Q: The target is a Myb/SANT-like domain-containing protein from Papaver somniferum.

Target sequence: MAAFSTEEDVALIRAFYVVASEPLIGREMEGRVFWNRILEEFRASFGNNIERSTKSIQCRFTILKQNVKRYVGHVRVRCRGMAAGGYNVATAYHLGQAAYEEEGKIWRHGAVFEILKTQFGREYDPEFFHPPFKGNPEDGAEA

Starting nanobody sequence: DVQLQASGGGSVQAGGSLRLSCVASQNISDFLNMGWYRQVPGSQRERVALISSRGTAYAGSVEGRFTISRDNAKNSIYLQMNNLKPEDSAVYYCRAMSFDTYWGQGTQVTVSS

In silico complex, binder last:
């Protein structure tokens, strides 16, 4: 199995974005049909001149998600520690990457991370902190 | 982590209306889509309505009777359910999709004849 290039990883994330943003009901919504649609968008990015199966792009998507979430987690911990530690956000990213790599993987998903940080907001932005959320305004009116 | 909390279920007579609410713990504009699903015991969850920046979509069985909407200021989506039928009785779930998929707790809707 040929390793995914950075260009392929980015194309996969963008294809996911396109397909998941379409407001479609019925056979297109998840599972095999959903991922076949993503494969179509992915291959179109390369003029249909790329050989990847639906299974291979699903597996790659899972790997990208796991790796980026682990990286974001490590950086977020360091962002929370900036005041106590007396360092800046650039150092927090450096320390977070080092922590990620100490677990046995080389950090190589920077391009994917920047897309996720920009596109998916606070979920993938390690610099962002939320106060506790109380739920539905009706349910939490007095909280 | 992302939390979704659905509410607004209840019991009504056939022909009645209910409005479901789902509030998220983050800006809902950051999701690729959000939606409502429903499930009757022993069956798979079925998609009821979806909303994204590109529009809305509905299951054929509810089109014209249900309206999905969002309020970014309240980080909420809603499902206005009109002309309810006994076959609409189910547990309704809110769902949001980003790079991950998130589900709320269900809210029961019961429509009696």
């Amino acid at each position: 199995m040929a390793a995914f290039s950075t260009e392929e990883d980015v194309a996969l994330i963008r294809a996911f974005y396109v397909v998941a943003s379409e407001p479609l009901i019925g056979r297109e919504m998840e599972g095999r049909v959903f991922w076949n649609r993503i494969l179509e968008e992915f291959r179109a990015s390369f003029g249909n001149n790329i050989e990847r199966s639906t299974k291979s792009i699903q597996c790659r998507f899972t790997i990208l998600k796991q790796n980026v979430k682990r990286y974001v987690g490590h950086v977020r911990v360091r962002c929370r520690g900036m005041a106590a530690g007396g360092y800046n956000v650039a150092t927090a990213y450096h320390l977070g990457q080092a922590a990620y790599e100490e677990e046995g993987k080389i950090w190589r998903h920077g391009a994917v991370f920047e897309i996720l940080k920009t596109q998916f907001g606070r979920e993938y932005d390690p610099e962002f902190f939320h106060p506790p959320f109380k739920g539905n305004p009706e349910d939490g009116a007095e909280a | 982590d992302v939390q979704l909390q659905a509410s607004g279920g209840g019991s009504v007579q056939a022909g009645g209306s209910l409005r479901l609410s789902c509030v998220a713990s983050q800006n809902i504009s950051d999701f690729l889509n959000m939606g409502w699903y429903r499930q009757v015991p022993g069956s798979q969850r079925e998609r009821v309505a979806l909303i994204s920046s590109r529009g809305t979509a509905y299951a054929g069985s509810v089109e014209g009777r249900f309206t999905i909407s969002r309020d970014n200021a309240k980080n909420s989506i809603y499902l206005q359910m009109n002309n309810l039928k006994p076959e609409d009785s189910a547990v309704y779930y809110c769902r949001a999709m980003s790079f991950d998929t998130y589900w709320g707790q269900g809210t029961q809707v019961t429509v009696s004849s």

A: All structures and binding effects here are computed predictions that experiments would have to confirm.

Q: With each chain numbered sequentially, what does Tyr58Trp/Asp100Ser do to the binder?

A: Tyr58 in CDR2 only grazes target Ile25, while Asp100 in CDR3 forms salt bridges with target Lys65 and Lys69. The pair is predicted to be harmful. Trp58 finds no lasting contact, and Ser100 keeps a hydrogen bond to target Tyr124 but loses both bridges, a plausible cause. The starting design remains the parent.

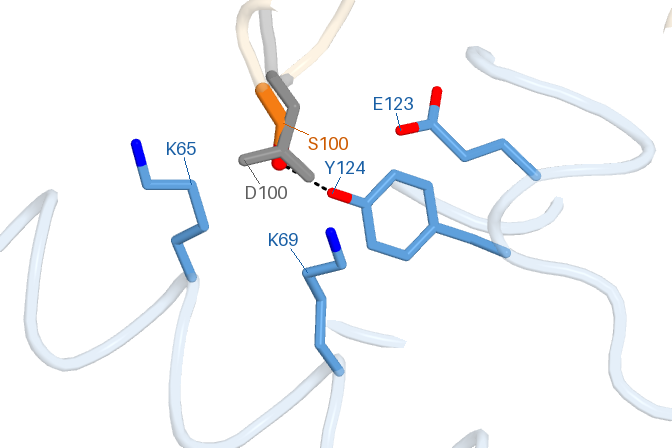
Asp100Ser is shown with the old side chain gray, the new one orange, and target Lys65, Lys69, Glu123 and Tyr124 blue. Dashes in these pictures mark polar contacts in a single prediction; the text goes by what most predictions agree on, which may be fewer bonds.

Q: What about Leu50Phe/Ser98Thr?

A: Leu50 in CDR2 rests on target Ile25; Ser98 in CDR3 touches target Phe120 and hydrogen-bonds to Glu123. This round is expected to enhance affinity and becomes the parent. Phe50 lies across target Glu22, Pro23 and Met29, while Thr98 keeps serine's contacts and adds packing against target Glu123. Either larger side chain could help by covering more surface.

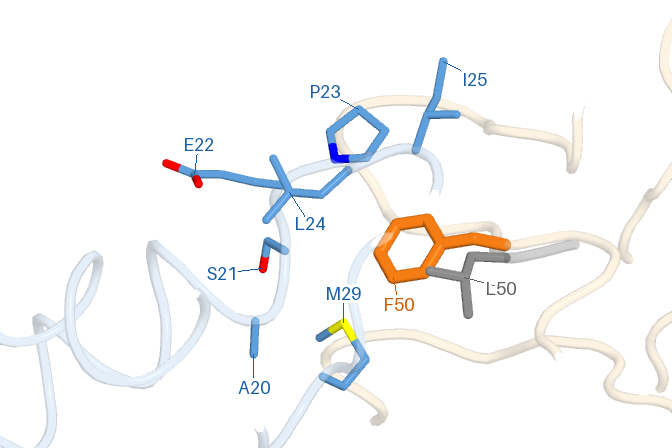
Leu50Phe is shown beside target Ala20 through Ile25 and Met29.

Q: How does Leu32Ile/Phe99Leu/Asp100Phe fare?

A: Leu32 in CDR1 touches target Phe16, Tyr17, Ala20 and Phe120. Phe99 in CDR3 occupies a largely hydrophobic patch including target Ile13, Phe16, Phe61 and Leu116, and Asp100 pairs with the two lysines. The combination is predicted to be helpful, so all three carry forward.

Ile32 adds target Ser21. Leu99 trades target Ile13 for Phe120, and its backbone hydrogen-bonds to target Lys65. Phe100 lies against the lysines without salt bridges. Better shape matching may be responsible, but this round cannot apportion credit.

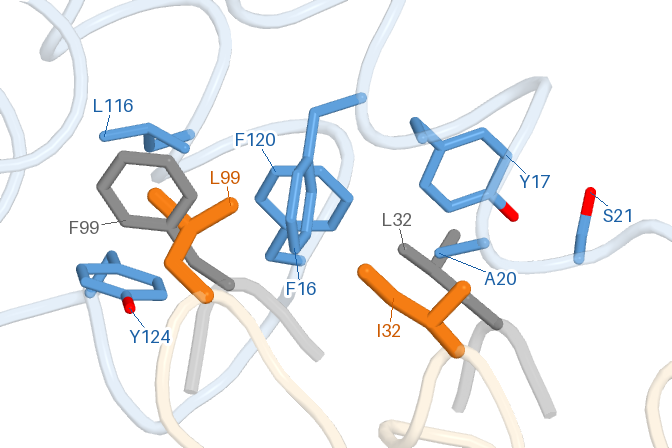
Phe99Leu and Leu32Ile are shown among target Phe16, Tyr17, Ala20, Ser21, Leu116, Phe120 and Tyr124.

Q: And Asp30Ile/Gly55Ser?

A: Asp30 in CDR1 brushes target Phe120, Gly121 and Arg122, and Gly55 in CDR2 hardly reaches target Pro23. Together the substitutions are expected to reduce affinity and are dropped. Both new residues remain peripheral, but the binder shifts, and its Arg54 loses hydrogen bonds to target Val18 and Ser21. The cost may therefore be indirect.

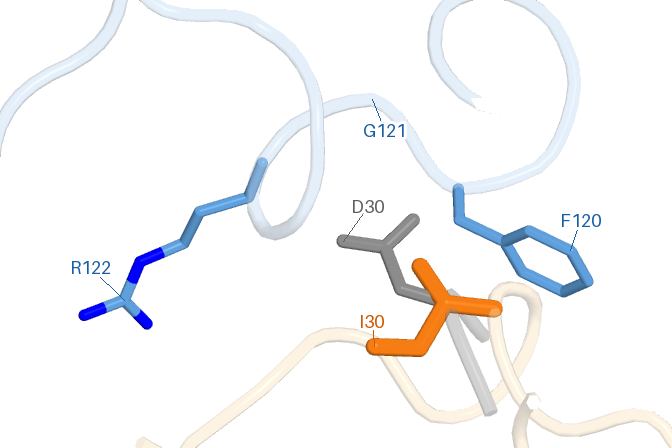
Asp30Ile is shown near target Phe120, Gly121 and Arg122.

Q: What happens with Leu99Asp/Tyr102Thr?

A: Leu99 sits in the hydrophobic patch, and Tyr102 in CDR3 hydrogen-bonds to target Glu123. This pair is predicted to be very harmful, so the parent stays. The variant cannot be placed reliably, leaving its contacts unknown. Burying a carboxylate among nonpolar groups is probably costly, and removing the tyrosine may contribute.

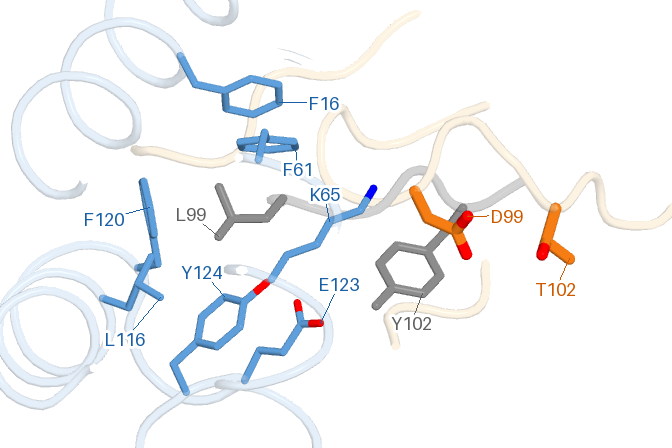
Leu99Asp/Tyr102Thr is overlaid on the parent's pose, with target Phe16, Phe61, Lys65, Leu116, Phe120, Glu123 and Tyr124.

Q: What does the reversal Ile32Leu do alone?

A: Ile32 contacts target Phe16, Tyr17, Ala20, Ser21 and Phe120. Restoring leucine is expected to reduce affinity, so isoleucine stays. Leu32 keeps all those partners except Ser21, which also loses its contacts with binder Phe50 and Arg54. Isoleucine's branching near the backbone may help seat both loops against this target helix.

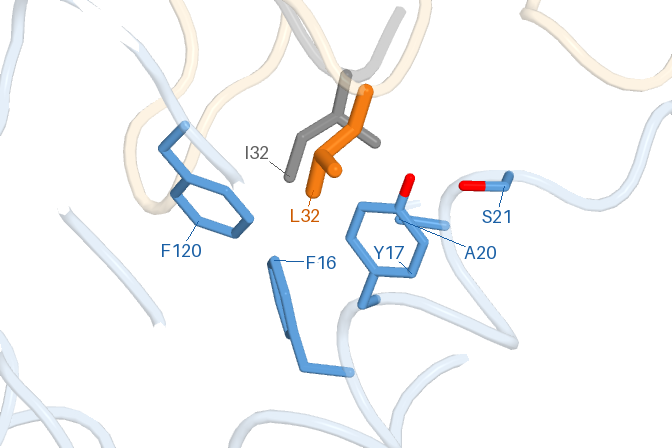
Ile32Leu is shown against target Phe16, Tyr17, Ala20, Ser21 and Phe120.

Q: How about Ile32Thr/Phe50Ile?

A: Ile32 has those same partners, and Phe50 covers target Ser21, Glu22 and Pro23. The round is predicted to be harmful and is set aside. Thr32 loses target Phe16 and Ser21, while Ile50 rests on target Ile25 instead. Less nonpolar coverage at either position could explain it.

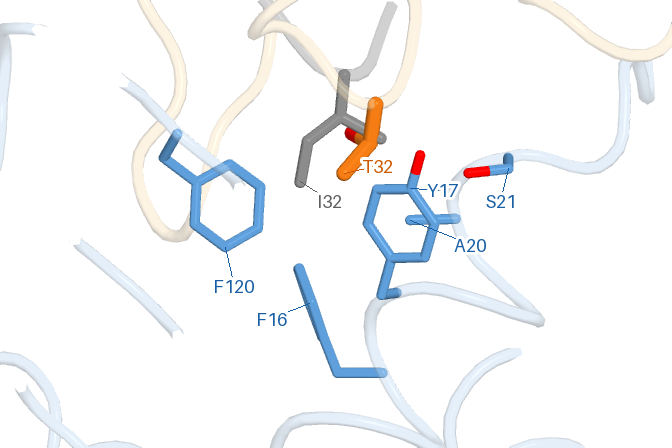
Ile32Thr is shown with target Phe16, Tyr17, Ala20, Ser21 and Phe120.

Q: And Ile32Val/Asn33Leu?

A: Beside Ile32 and its helix contacts, Asn33 in CDR1 hydrogen-bonds to the backbone of target Ala20. Replacing both is expected to reduce affinity, and neither change is kept. The shorter Val32 loses target Phe16 and Phe120, and Leu33 makes only glancing contacts, its side chain unable to hydrogen-bond. Either loss may matter.

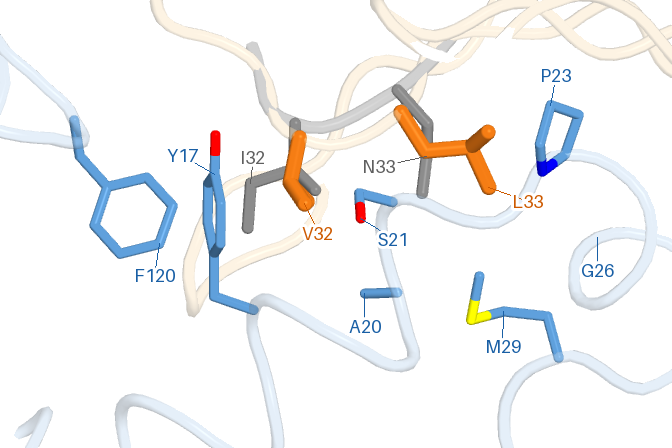
Ile32Val/Asn33Leu is shown among target Tyr17, Ala20, Ser21, Pro23, Gly26, Met29 and Phe120.

Q: What does Tyr102Glu do?

A: Tyr102 donates a hydrogen bond to target Glu123. This substitution is expected to reduce affinity sharply, and tyrosine is retained. Glu102 puts a negative charge near that target carboxylate, probably exchanging attraction for repulsion.

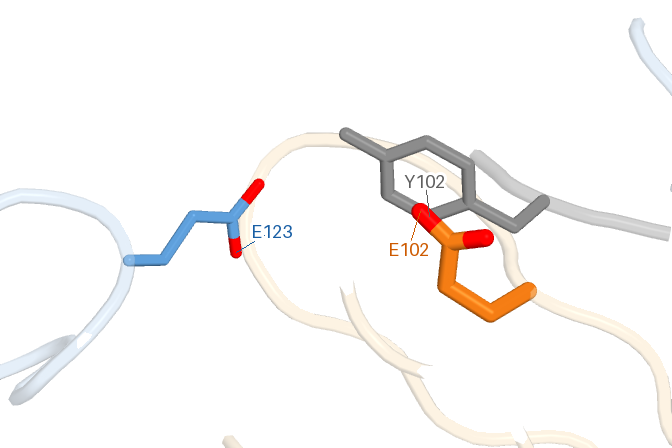
Tyr102Glu is shown beside target Glu123.

Q: What about Arg95Tyr?

A: Arg95 in CDR3 forms a salt bridge with target Glu30. The change is predicted to be harmless but offers no gain, so the parent stands. Tyr95 has no persistent target contact. The bridge apparently contributes little, perhaps because water competes for both charges.

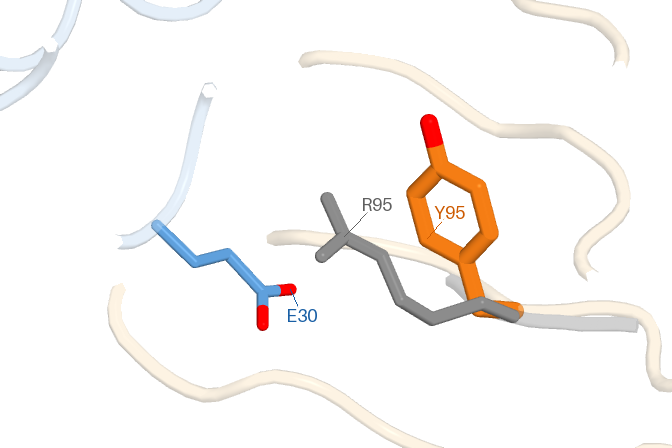
Arg95Tyr is shown with target Glu30.

Q: How does Arg54Lys/Thr98Ser/Phe100Gly compare?

A: Arg54 in CDR2 hydrogen-bonds to target Ser21 and the Val18 backbone, Thr98 bonds to target Glu123, and Phe100 leans on target Lys65 and Lys69. Affinity is expected to stay about level, and the parent is kept. Lys54 retains the Ser21 bond and gains a salt bridge with target Glu22, Ser98 keeps its hydrogen bond, and Gly100 has no stable contact. The phenyl ring may add little, or gains and losses may cancel.

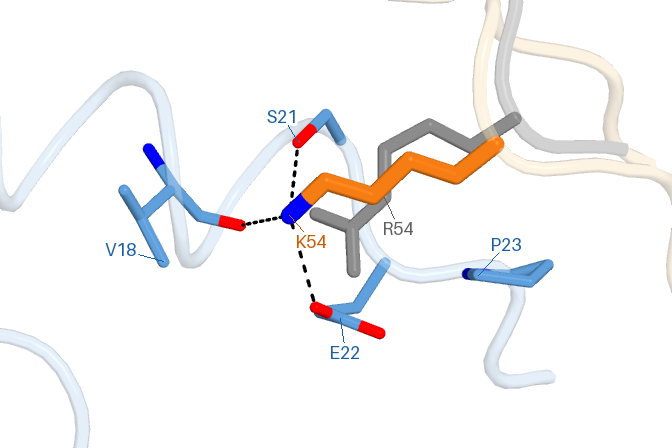
Arg54Lys is shown near target Val18, Ser21, Glu22 and Pro23.

Q: What happens with Ile32Pro?

A: Ile32 spans target Phe16, Tyr17, Ala20, Ser21 and Phe120. Proline is predicted to be harmless, though it is not adopted. It loses target Phe16 and Ser21, but binder Asp30 gains a backbone hydrogen bond to target Tyr17, and binder Gln26 bonds to the target Gly121 backbone. An adjusted loop may compensate, so direct packing is unlikely to be all that matters here.

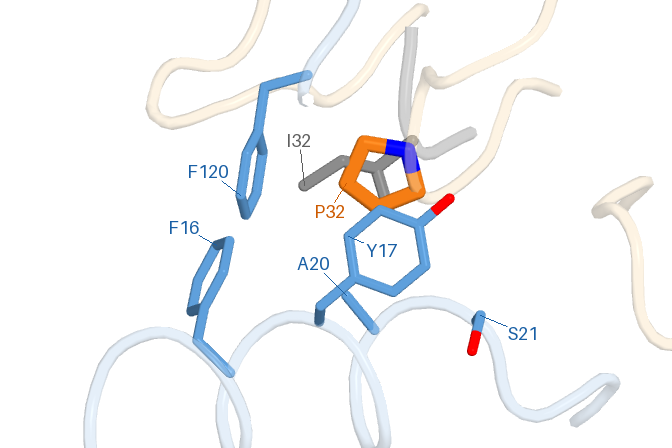
Ile32Pro is shown against target Phe16, Tyr17, Ala20, Ser21 and Phe120.

Q: And the reversal Phe100Asp?

A: Phe100 lies against target Lys65 and Lys69. Aspartate is expected to enhance affinity and enters the parent. It restores both salt bridges, which seem to outweigh its proximity to the negatively charged target Glu123. This suggests that the earlier triple substitution advanced despite Asp100Phe.

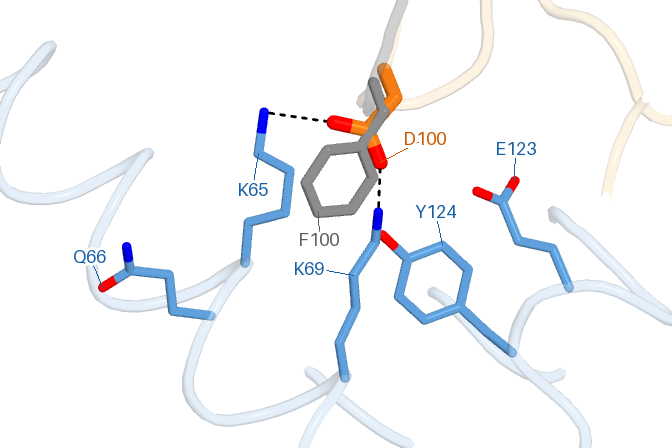
Phe100Asp is shown among target Lys65, Gln66, Lys69, Glu123 and Tyr124.

Q: What does Ala57Asp do?

A: Ala57 in CDR2 touches the target loop at Pro23, Leu24 and Ile25. The substitution is predicted to be harmless, with no advantage, so alanine stays. Asp57 contacts only Pro23 of that loop, suggesting that the rest of alanine's packing is dispensable.

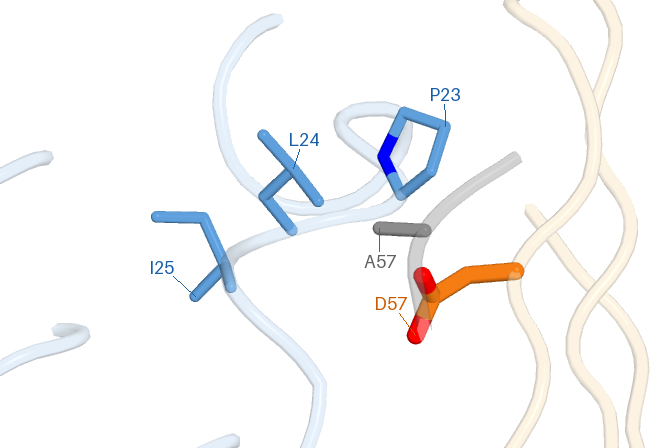
Ala57Asp is shown beside target Pro23, Leu24 and Ile25.

Q: How about Ile32Met/Asp100Tyr?

A: Ile32 packs along the target helix bearing Ser21, and Asp100 bridges to target Lys65 and Lys69. This round is predicted to be very harmful and is discarded. Met32 loses target Ser21, as leucine does. Tyr100 touches both lysines and hydrogen-bonds to the Lys65 backbone, but cannot pair with their charges. Both changes plausibly contribute, given the single substitutions at these positions.

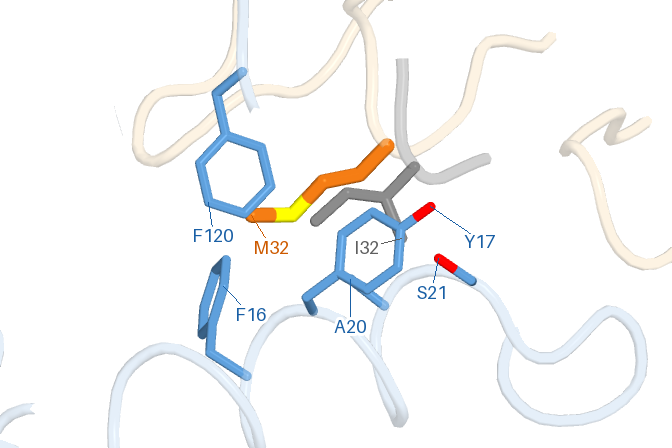
Ile32Met is shown with target Phe16, Tyr17, Ala20, Ser21 and Phe120.

Q: What comes of Thr98Val/Tyr102Lys?

A: Thr98 and Tyr102 both hydrogen-bond to target Glu123. Replacing them is expected to reduce affinity, leaving the parent in place. Val98 still touches target Phe120 but lacks a hydroxyl, and Lys102 finds no steady partner despite its positive charge. Losing both hydrogen bonds is the likely cost.

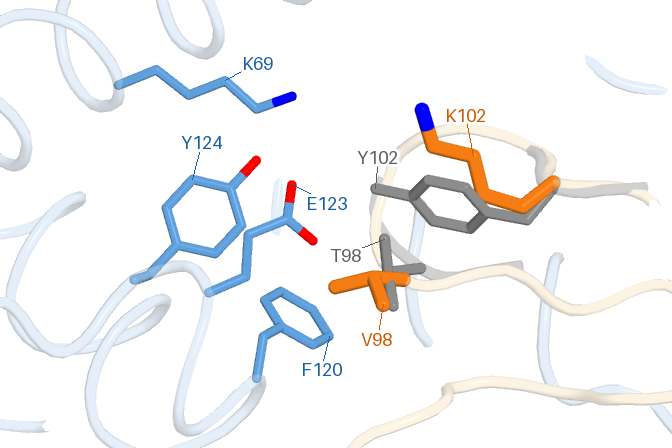
Thr98Val/Tyr102Lys is shown near target Lys69, Phe120, Glu123 and Tyr124.

Q: And Ser53Pro?

A: Ser53 in CDR2 only skims target Tyr17. Proline is predicted to be harmless, with little change, and is not carried forward. Its contact with Tyr17 is equally faint, so this side chain probably contributes little to the interface.

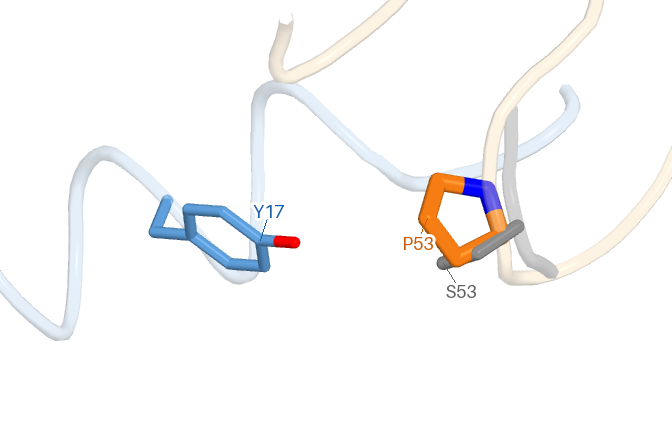
Ser53Pro is shown beside target Tyr17.

Q: Where does that leave the design?

A: The best design carries Leu32Ile/Leu50Phe/Ser98Thr/Phe99Leu, which together are expected to enhance affinity greatly over the start.

Final sequence: DVQLQASGGGSVQAGGSLRLSCVASQNISDFINMGWYRQVPGSQRERVAFISSRGTAYAGSVEGRFTISRDNAKNSIYLQMNNLKPEDSAVYYCRAMTLDTYWGQGTQVTVSS

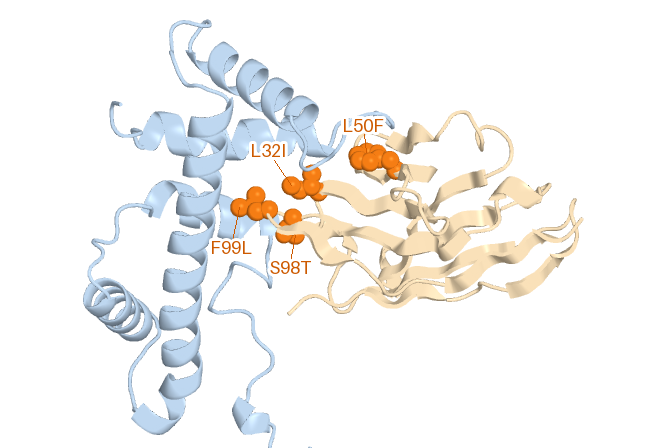
The whole final complex is shown with the target pale blue, the binder pale orange, and side chains that differ from the start as orange spheres.

Q: What does this target want from a binder?

A: The predictions favor a hydrophobic center flanked by specific polar partners. Binder Leu99 sits against target Phe16, Phe61, Leu116 and Phe120, with binder Met97 packing nearby. Isoleucine is preferred to leucine at binder position 32, though proline is tolerated. An aromatic Phe50 covers the target loop around Pro23, although its benefit, like those of Thr98 and Leu99, is never isolated.

Around that center, the predictions favor aspartate at binder position 100 for target Lys65 and Lys69, hydroxyl donors at 98 and 102 for target Glu123, and probably asparagine at 33 for the target Ala20 backbone. Binder positions 53, 57 and 95 tolerate the substitutions tried. The predictions argue against an aromatic replacement for Asp100, against removing both donors to target Glu123, and most strongly against a negative charge at binder position 102 and probably at 99.